# Mutating an antibody Fv against a Neisseriaceae phage tail assembly protein

The surface covered by the starting antibody, on a phage tail assembly protein from Neisseriaceae, combined helices with neighbouring loops and strands. It offered a patch of alanine, leucine, methionine and proline, along with polar and charged side chains and accessible backbone.

Target sequence: MAQNEAQKLQQKIGVTQTIQLVQPIETPNGTVTEVTTRRVLVKDYKQAAELYPNSAALQQIHVMALASGLMPEDFENMAWEDYSKLQTFCIGAN

Starting Fv: VH: QVQLVQSGAEVKKPGASVKVSCKASGYLFLFFYINWVRQAPGQGLEWMGEIDSAYGETYYDEKFQGRVTMTRDTSISTAYMELSRLRSDDTAVYYCARVIYGNTVYGPYWGQGTTVTVSS VL: DIQMTQSPSFLSASVGDRVTITCRASQSISDYLAWYQQKPEKAPKRLIYKASKLSSGVPSRFSGSGSGTEFTLTISSLQPEDFATYYCQQEYSAPLTFGQGTKLEIK

Backbone model:
């Protein structure tokens, strides 16, 4: 997997993965067919917890958006299968 | 609608500092980087550095290390670039641009540019 | 730092011509290359990203190809509004350097 310094700076070190979506999603800026994401960092969760202290679901969406370059609303129409693949990598379960 | 509105033109003497602002609207400021790019008269684009809007973390081109400071204020969705110890070859148009890396569906948008003139 | 070299620096062509601009990186940048169009006194506009992907709203006559160190921007049938300066930018490693530019003039 090729990484660049700008991606490492944005992602704060480590491995990225590009995941092909089984079901492409529509965004205001176009159709997304693949997502390149980094691992979620402790500071991402810290920020999410400060913004959404009473919603684990919103915290999770926030950190996924930070890690993947998608907006929180883009996940609304994502197939669960695709979301699960992204989440597994982002949280570091694989 | 995405907008990046920059502060107005500046005329400075050598040795002074300039601070350019970049007010963002129409998008989720937190999720993007702000890049600063300058262009001297008749010349090409020169990347100066970037700031992570979420955390305020920066990366500067080494030619500006020690002279440039990039900051942001998330409460007003505004980024700043300050360049110190100005010299005549710092005369340029300075642009801010929002960018996101990895996922490219959200394309860059550029501010209108801020002309900084450094003259003795 | 990764140096980006464009050729030609200057290009004159007629409406309807097929135009090709090349960009060479001093080291491999995979496909992390963008192409920008800049008209006088305007901010640059991104045309191509990831070497070959067309930005939203960009006419299909624009295309990009390449990976590694050699990249091309092609305009399949030049239009009057394509008069501009074109820049490549590598997005592989900071500093995210630009090529020196190619000024395209319409005959």
């Amino acid at each position: 997997m090729a990484q660049n310094e700008a991606q490492k700076l944005q992602q704060k070190i480590g491995v990225t993965q590009t995941i092909q979506l089984v079901q492409p999603i529509e965004t205001p800026n176009g159709t997304v067919t693949e997502v390149t994401t980094r691992r979620v960092l402790v500071k991402d969760y810290k920020q999410a917890a400060e913004l959404y202290p009473n919603s684990a679901a919103l915290q999770q969406i926030h950190v996924m958006a930070l890690a993947s370059g998608l907006m929180p609303e883009d996940f609304e129409n994502m197939a669960w299968e695709d979301y699960s693949k992204l989440q597994t990598f982002c949280i570091g379960a694989n | 609608q995405v907008q990046l509105v920059q502060s107005g033109a500046e005329v400075k003497k050598p040795g002074a500092s300039v601070k350019v602002s970049c007010k963002a609207s129409g998008y989720l400021f937190l999720f993007f980087y702000i890049n600063w790019v300058r262009q001297a008269p008749g010349q090409g684009l020169e990347w100066m550095g970037e700031i992570d809007s979420a955390y305020g973390e920066t990366y500067y081109d080494e030619k500006f290390q020690g002279r440039v400071t990039m900051t942001r204020d998330t409460s007003i969705s505004t980024a700043y670039m300050e360049l110190s110890r100005l010299r005549s070859d710092d005369t340029a148009v300075y642009y801010c641009a929002r960018v996101i890396y990895g996922n490219t569906v959200y394309g860059p948008y550029w501010g209108q540019g801020t002309t900084v003139t450094v003259s003795s | 730092d990764i140096q980006m070299t464009q050729s030609p620096s200057f290009l004159s062509a007629s409406v309807g011509d097929r135009v090709t601009i090349t960009c060479r990186a001093s080291q491999s940048i995979s496909d992390y290359l963008a192409w920008y169009q800049q008209k006088p006194e305007k901010a640059p506009k991104r045309l191509i990203y990831k070497a070959s992907k067309l930005s939203s709203g960009v006419p299909s006559r624009f295309s990009g190809s390449g990976s590694g160190t050699e990249f091309t921007l092609t305009i399949s049938s030049l239009q009057p509004e394509d008069f501009a300066t074109y820049y490549c930018q590598q997005e592989y490693s900071a500093p995210l350097t630009f090529g020196q530019g190619t000024k395209l003039e319409i005959k």

Antibody residues carry the prefix H: for the heavy chain or L: for the light chain, and unprefixed residues belong to the target. Numbering is sequential along each chain and follows no antibody scheme. All structures and binding effects here were estimated by computation, and only experiments could confirm them.

At the outset, CDR-H1 lay on the patch around M71, CDR-H2 met K43, D44 and Q47, and CDR-H3 reached the N29 and G69 loops. The light chain supplied a salt bridge to E34. Each variant was made from the best design so far, called the template, and compared with it.

## 1. H:Y106→L/L:A94→F

H:Y106→L/L:A94→F was predicted to be severely damaging. In the template, H:Y106 of CDR-H3 rested against N29, M71 and D74 and hydrogen-bonded to D74, whereas L:A94 of CDR-L3 had no lasting target contact. Leucine lacks both the ring and the hydroxyl, a plausible cause of the loss. However, the variant could not be placed reliably on the target, and the added light-chain bulk may also have mattered.

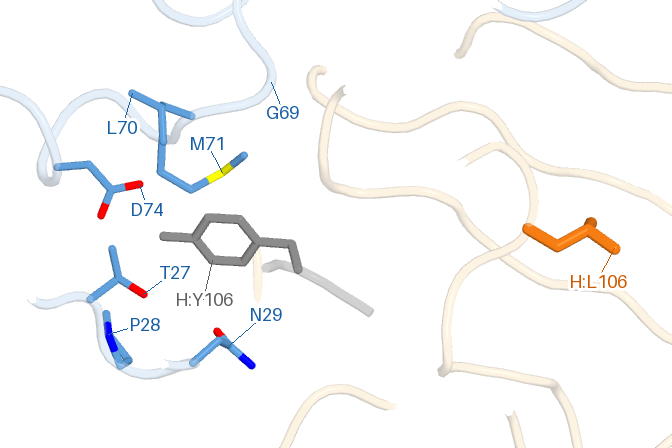
H:Y106→L is overlaid on the template's pose near N29, M71 and D74, with the old side chain gray, the new one orange and target residues blue. Here and below, any dashes link polar atoms that lie close in one sampled model; only those that persist from model to model count as bonds in the text.

## 2. H:E57→Q

H:E57→Q was predicted to be tolerated, but it offered no gain and was not kept. The CDR-H2 glutamate had formed a salt bridge with K43, which the neutral glutamine only grazed. The pose shifted, removing hydrogen bonds to Q47 and D44 while adding CDR-H3 packing against P28, G69 and L70. These changes may have offset one another.

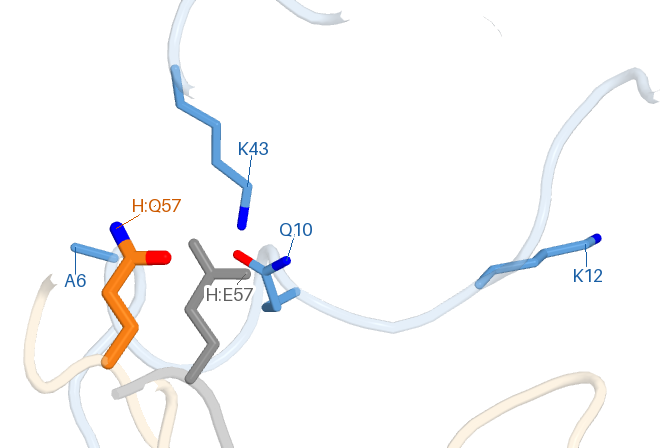
H:E57→Q is shown with target Q10, K12 and K43.

## 3. H:F31→R/H:F32→Y

The modelled interaction got weaker with H:F31→R/H:F32→Y. In CDR-H1, H:F31 had nestled among H62, A65, L66, M71 and P72, and H:F32 had also touched M71. Putting a charged arginine on this largely nonpolar patch was probably costly, although no dependable pose emerged and the two effects could not be separated.

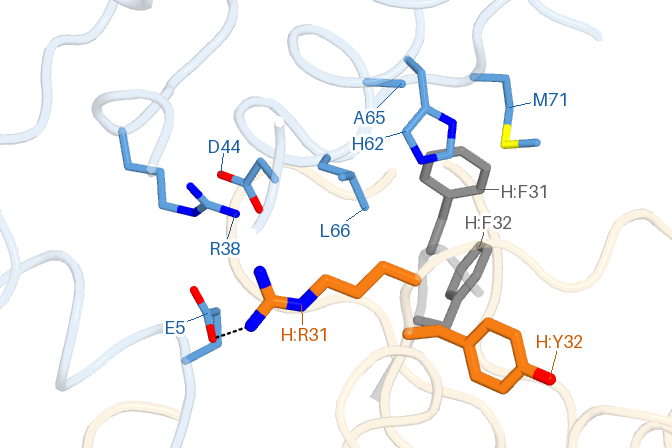
H:F31→R/H:F32→Y appears with target H62, A65, L66 and M71.

## 4. H:L28→F/L:Y92→H

H:L28→F/L:Y92→H was predicted to diminish binding sharply. H:L28 of CDR-H1 had lain against M71 and P72, while L:Y92 of CDR-L3 had only brushed Q3. Phenylalanine is hydrophobic like leucine, but its larger, flat ring may have fitted poorly. With the variant's placement uncertain, either mutation could have been responsible.

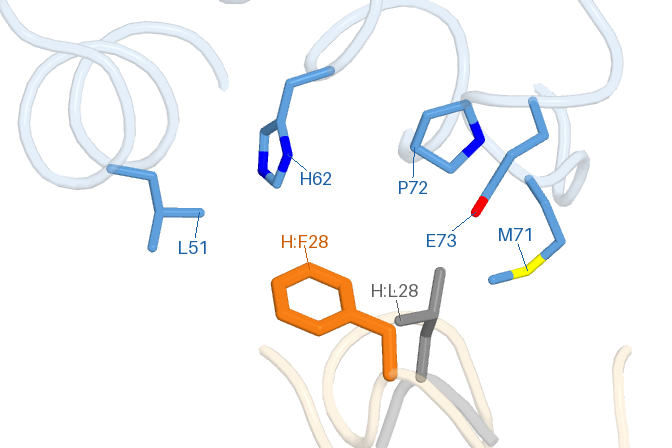
H:L28→F is shown with target M71, P72 and E73.

## 5. L:E91→N

With L:E91→N, the modelled interaction became much weaker. This CDR-L3 glutamate had made only glancing contact with N4, and the shorter, neutral asparagine yielded no trustworthy pose. Target contacts did not explain so large a loss.

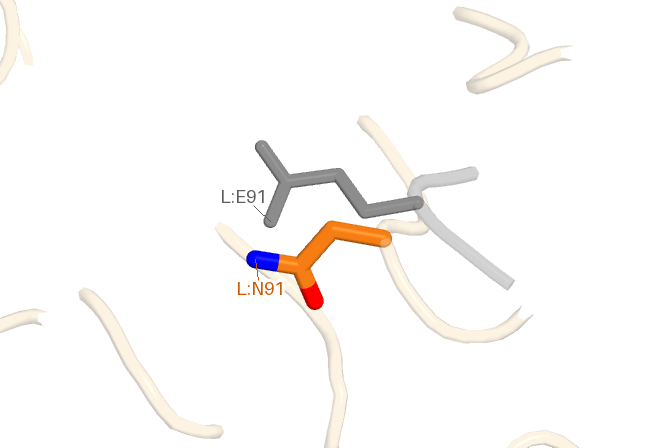
L:E91→N is shown with no target residue close enough to draw.

## 6. H:L30→G/H:Y55→N

H:L30→G/H:Y55→N was predicted to be highly damaging. Both original residues had packed against Q47, and H:Y55 of CDR-H2 had also leaned on K43 and hydrogen-bonded to D44. Glycine removes the CDR-H1 side chain altogether, and asparagine has much less reach than tyrosine. Together they may have stripped support from this helix, though the new arrangement remained unresolved.

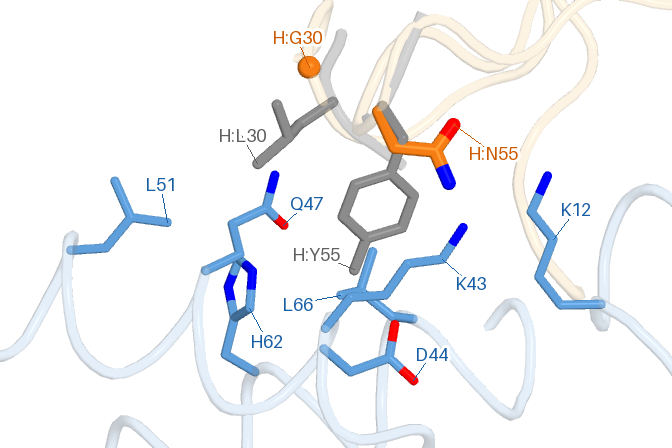
H:L30→G/H:Y55→N is overlaid on the template's pose near target K43, D44 and Q47.

## 7. H:L30→I/H:Y106→G

Predicted binding fell steeply with H:L30→I/H:Y106→G. Isoleucine preserved hydrophobic character at the position facing Q47, but glycine removed the entire side chain that had engaged N29, M71 and D74. Losing the tyrosine was the likelier cause, although the mutations came together and gave no convincing pose.

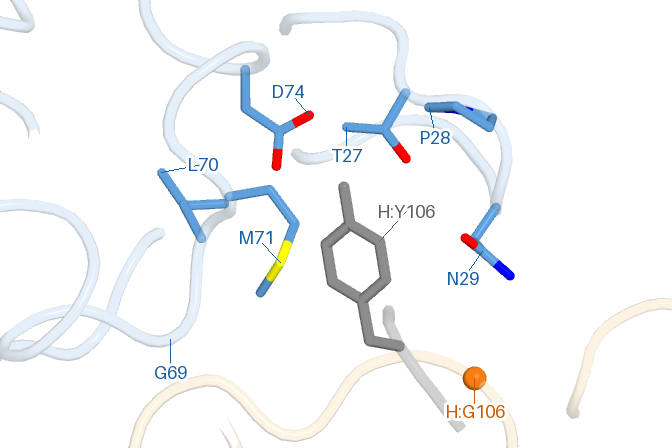
H:Y106→G is overlaid on the template's pose near target N29, M71 and D74.

## 8. H:L30→I/L:Y32→K

H:L30→I/L:Y32→K was predicted to diminish binding. H:L30 had contacted Q47, and L:Y32 of CDR-L1 had skimmed A2, N4 and Q7. Isoleucine branches closer to the backbone than leucine, and lysine replaces a ring with a flexible, charged chain. Either could have disturbed the fit, but the complex was too uncertain to show how.

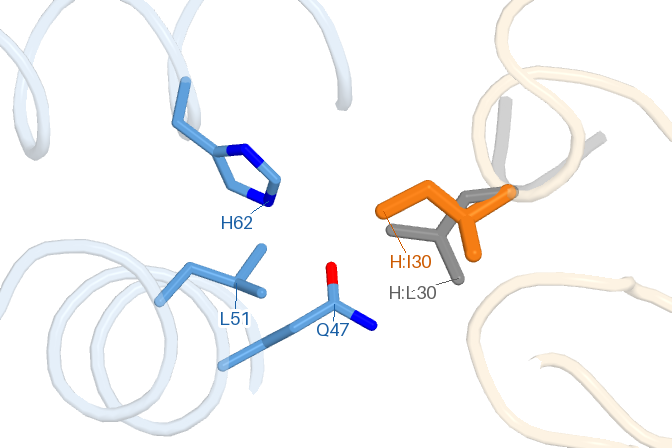
H:L30→I appears with target Q47, L51 and H62.

## 9. H:Y101→R

H:Y101→R weakened the modelled interaction. This CDR-H3 tyrosine had no consistent target partner in the template, and the arginine variant had no reliable pose, so the contacts left the result unexplained.

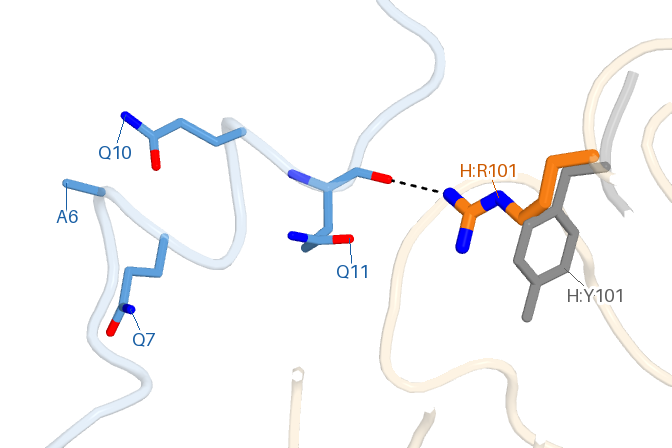
H:Y101→R is shown with target A6, Q7, Q10 and Q11.

## 10. H:F31→Y

H:F31→Y was predicted to boost binding, and this variant became the template. Tyrosine retained the phenylalanine's packing against H62, A65, L66, M71 and P72 and added a hydrogen bond to H62. The site appeared to suit a ring that covered its nonpolar surface while offering a polar tip to the histidine. The arginine of variant 3 could also donate hydrogen bonds, but it lacked that ring.

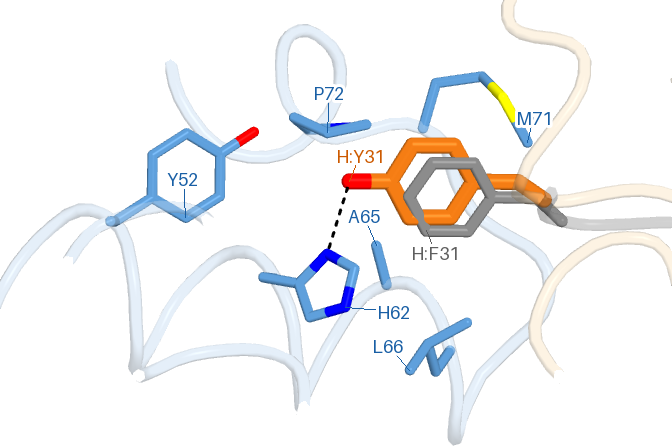
H:F31→Y is shown with target H62, A65, L66, M71 and P72.

## 11. H:Y109→R

The modelled interaction was essentially unchanged by H:Y109→R, which was not carried forward. Neither side chain at this CDR-H3 position held a steady target contact, which may explain the tolerance. Elsewhere, H:Y55 gained a hydrogen bond to the D44 backbone without evident benefit.

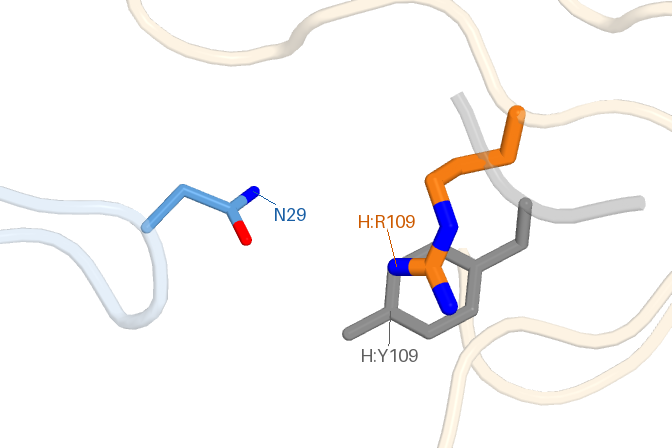
H:Y109→R appears with target N29.

## 12. H:E50→Y

H:E50→Y was predicted to be strongly damaging. The CDR-H2 glutamate had no persistent target contact, and the variant could not be positioned with confidence, so the contacts offered no explanation. A bulky ring here might have disturbed the antibody's own loops.

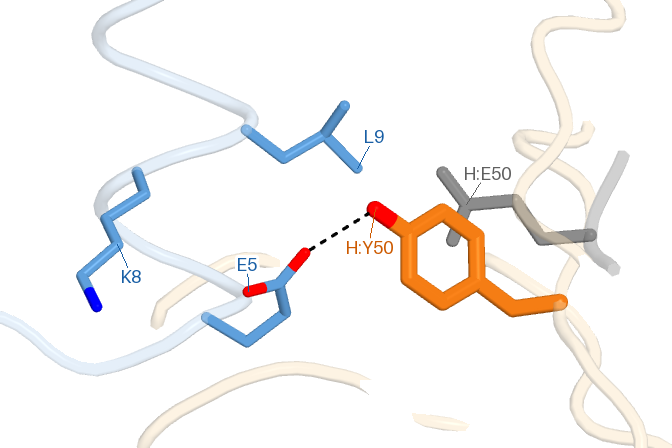
H:E50→Y is shown with target E5, K8 and L9.

## 13. H:G102→L

The modelled interaction got stronger with H:G102→L, and the mutation joined the template. Glycine had made no stable target contact from this CDR-H3 position, whereas leucine reached I13 and T37. The pose shifted, bringing H:Y101 against L9 and giving H:Y55 a hydrogen bond to the D44 backbone, while the L:K53 salt bridge to E34 disappeared. The added nonpolar packing plausibly helped outweigh that loss.

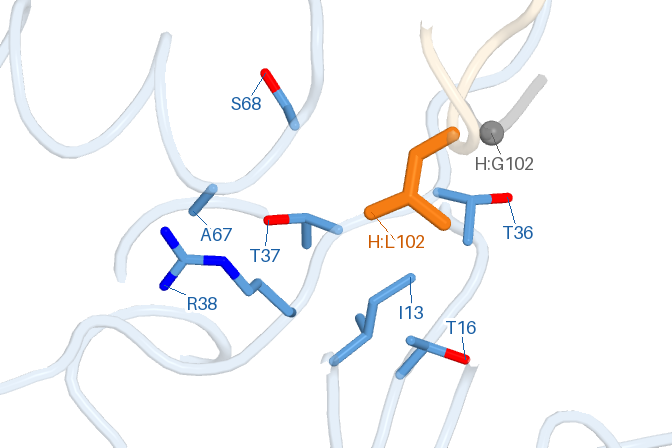
H:G102→L is shown with target I13, T36, T37 and S68.

## 14. H:I100→N/L:K53→R

H:I100→N/L:K53→R was predicted to be advantageous, and both mutations were kept. In CDR-H3, asparagine preserved the isoleucine's contact with G69 and added a hydrogen bond to its backbone, which glycine leaves accessible. In CDR-L2, arginine restored the salt bridge to E34, perhaps through its longer reach.

Meanwhile, H:N103 moved from V35 and T36 onto G69, and H:Y101 left L9. Both new side chains made chemically sensible contacts, but neither was tested alone, so the gain belonged to the pair.

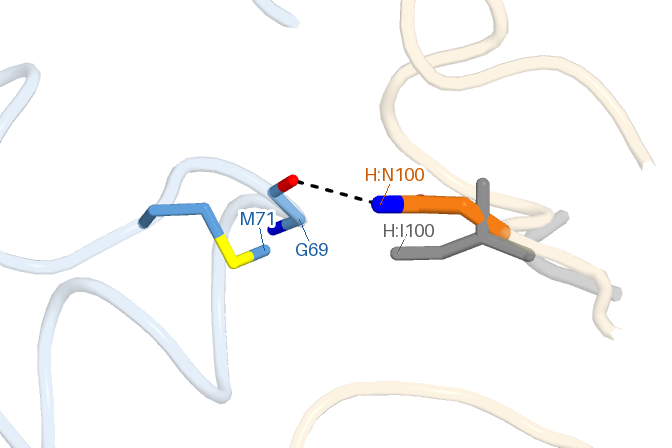
H:I100→N appears with target G69 and M71.

## 15. H:Y106→F

H:Y106→F was predicted to diminish binding greatly. Tyrosine had packed against N29 and M71 while hydrogen-bonding to D74. Without the hydroxyl, that bond vanished, the pose shifted and the ring settled against T27, N29, V32 and L70. H:Y31 also lost contact with M71, and new hydrogen bonds elsewhere did not compensate.

This single mutation suggested that the bond to D74 helped hold the wider interface in position. The large losses in variants 1 and 7, which also lacked the hydroxyl, fitted that reading.

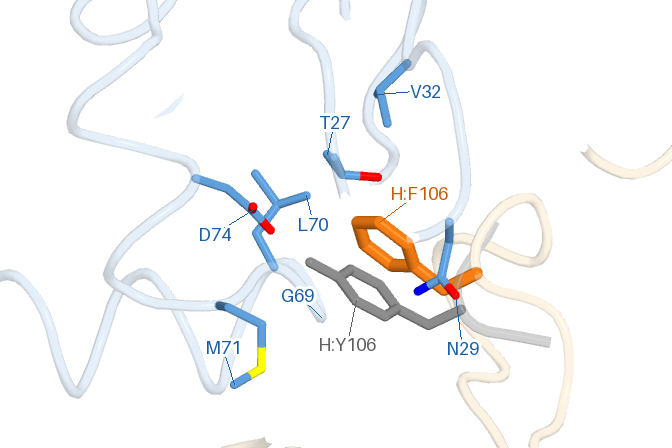
H:Y106→F is shown with target T27, N29, V32, L70, M71 and D74.

## 16. H:F32→R/H:Y101→D

With H:F32→R/H:Y101→D, the modelled interaction grew weaker. H:F32 had rested on M71, whereas arginine lay against G69 and close to the like charge of R38. H:Y101 had packed against Q10 and I13 in this template, but aspartate found no steady partner. The pose shifted, adding CDR-H3 hydrogen bonds to the target backbone and breaking the salt bridge between H:E57 and K43. Lost packing and charge repulsion were both possible causes.

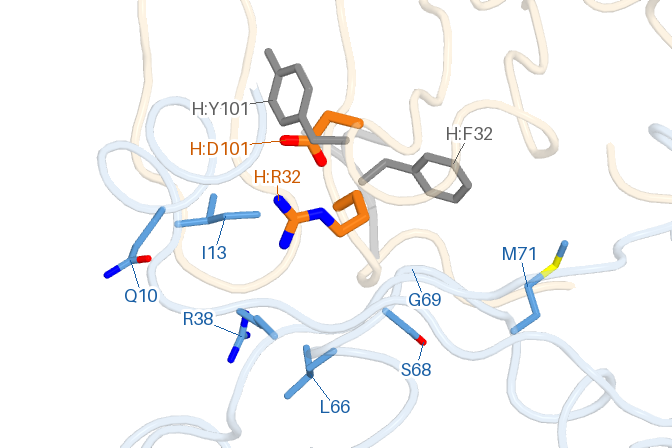
H:F32→R/H:Y101→D appears with target Q10, I13, R38, G69 and M71.

## 17. H:Y101→D

On its own, H:Y101→D was predicted to be severely damaging. The ring's packing against Q10 and I13 gave way to a faint contact with K12, and neighbouring H:L102 and H:N103 lost their packing against T36 and G69, respectively. Since arginine had also fared poorly here, before the ring had a steady target partner, tyrosine may have helped shape the loop as well. The loss exceeded that of variant 16, hinting that H:F32→R had partly cushioned it in that shifted pose.

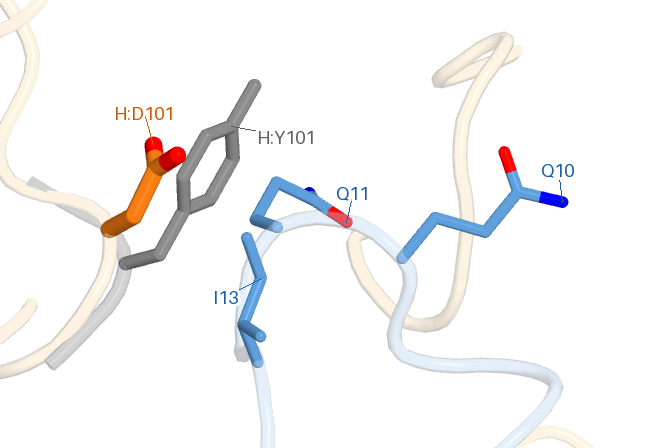
H:Y101→D is shown with target Q10, Q11 and I13.

## The final design

Variant 14 was the best overall, carrying H:F31→Y/H:I100→N/H:G102→L/L:K53→R. Its predicted binding was far better than that of the starting Fv, although confidence in the modelled interface was only moderate.

Final Fv: VH: QVQLVQSGAEVKKPGASVKVSCKASGYLFLYFYINWVRQAPGQGLEWMGEIDSAYGETYYDEKFQGRVTMTRDTSISTAYMELSRLRSDDTAVYYCARVNYLNTVYGPYWGQGTTVTVSS VL: DIQMTQSPSFLSASVGDRVTITCRASQSISDYLAWYQQKPEKAPKRLIYKASRLSSGVPSRFSGSGSGTEFTLTISSLQPEDFATYYCQQEYSAPLTFGQGTKLEIK

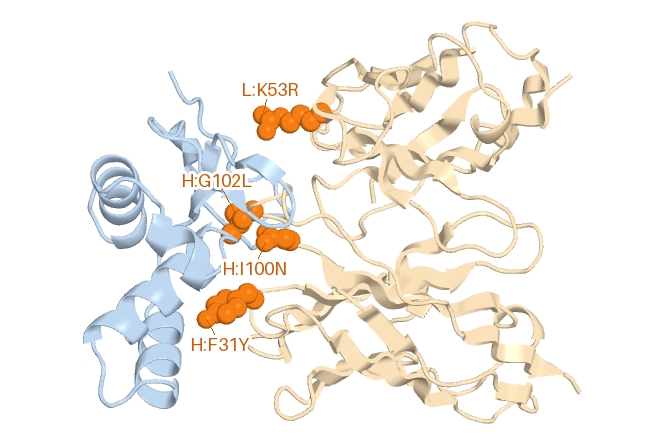
The whole final complex is shown with the target pale blue, the antibody pale orange and the side chains that differ from the start as orange spheres.

## What this target wants from a binder

The predictions favored an interface led by the heavy chain, with tyrosines that both packed and hydrogen-bonded around M71. H:Y31 bonded to H62 and H:Y106 to D74, and each outperformed phenylalanine in a direct comparison. In CDR-H3, they also favored the H:Y101 ring against Q10 and I13 and a nonpolar side chain at H:L102, which finally lay against T36 and S68.

An amide at H:N100 for the G69 backbone and a positive charge at L:R53 for E34 were favored as a pair. Evidence for keeping hydrophobic H:L28 and H:L30, and aromatic H:Y55 on the K43 helix, came only from double mutations.

The models argued against removing the H:Y106 hydroxyl, placing a charge at H:Y101 or probably H:Y31, and shrinking H:L30 and H:Y55 together. Glutamine at H:E57 and arginine at H:Y109 were tolerated. Sparse target contact did not make a position safe to change, however, since H:E50→Y and L:E91→N each sharply diminished predicted binding.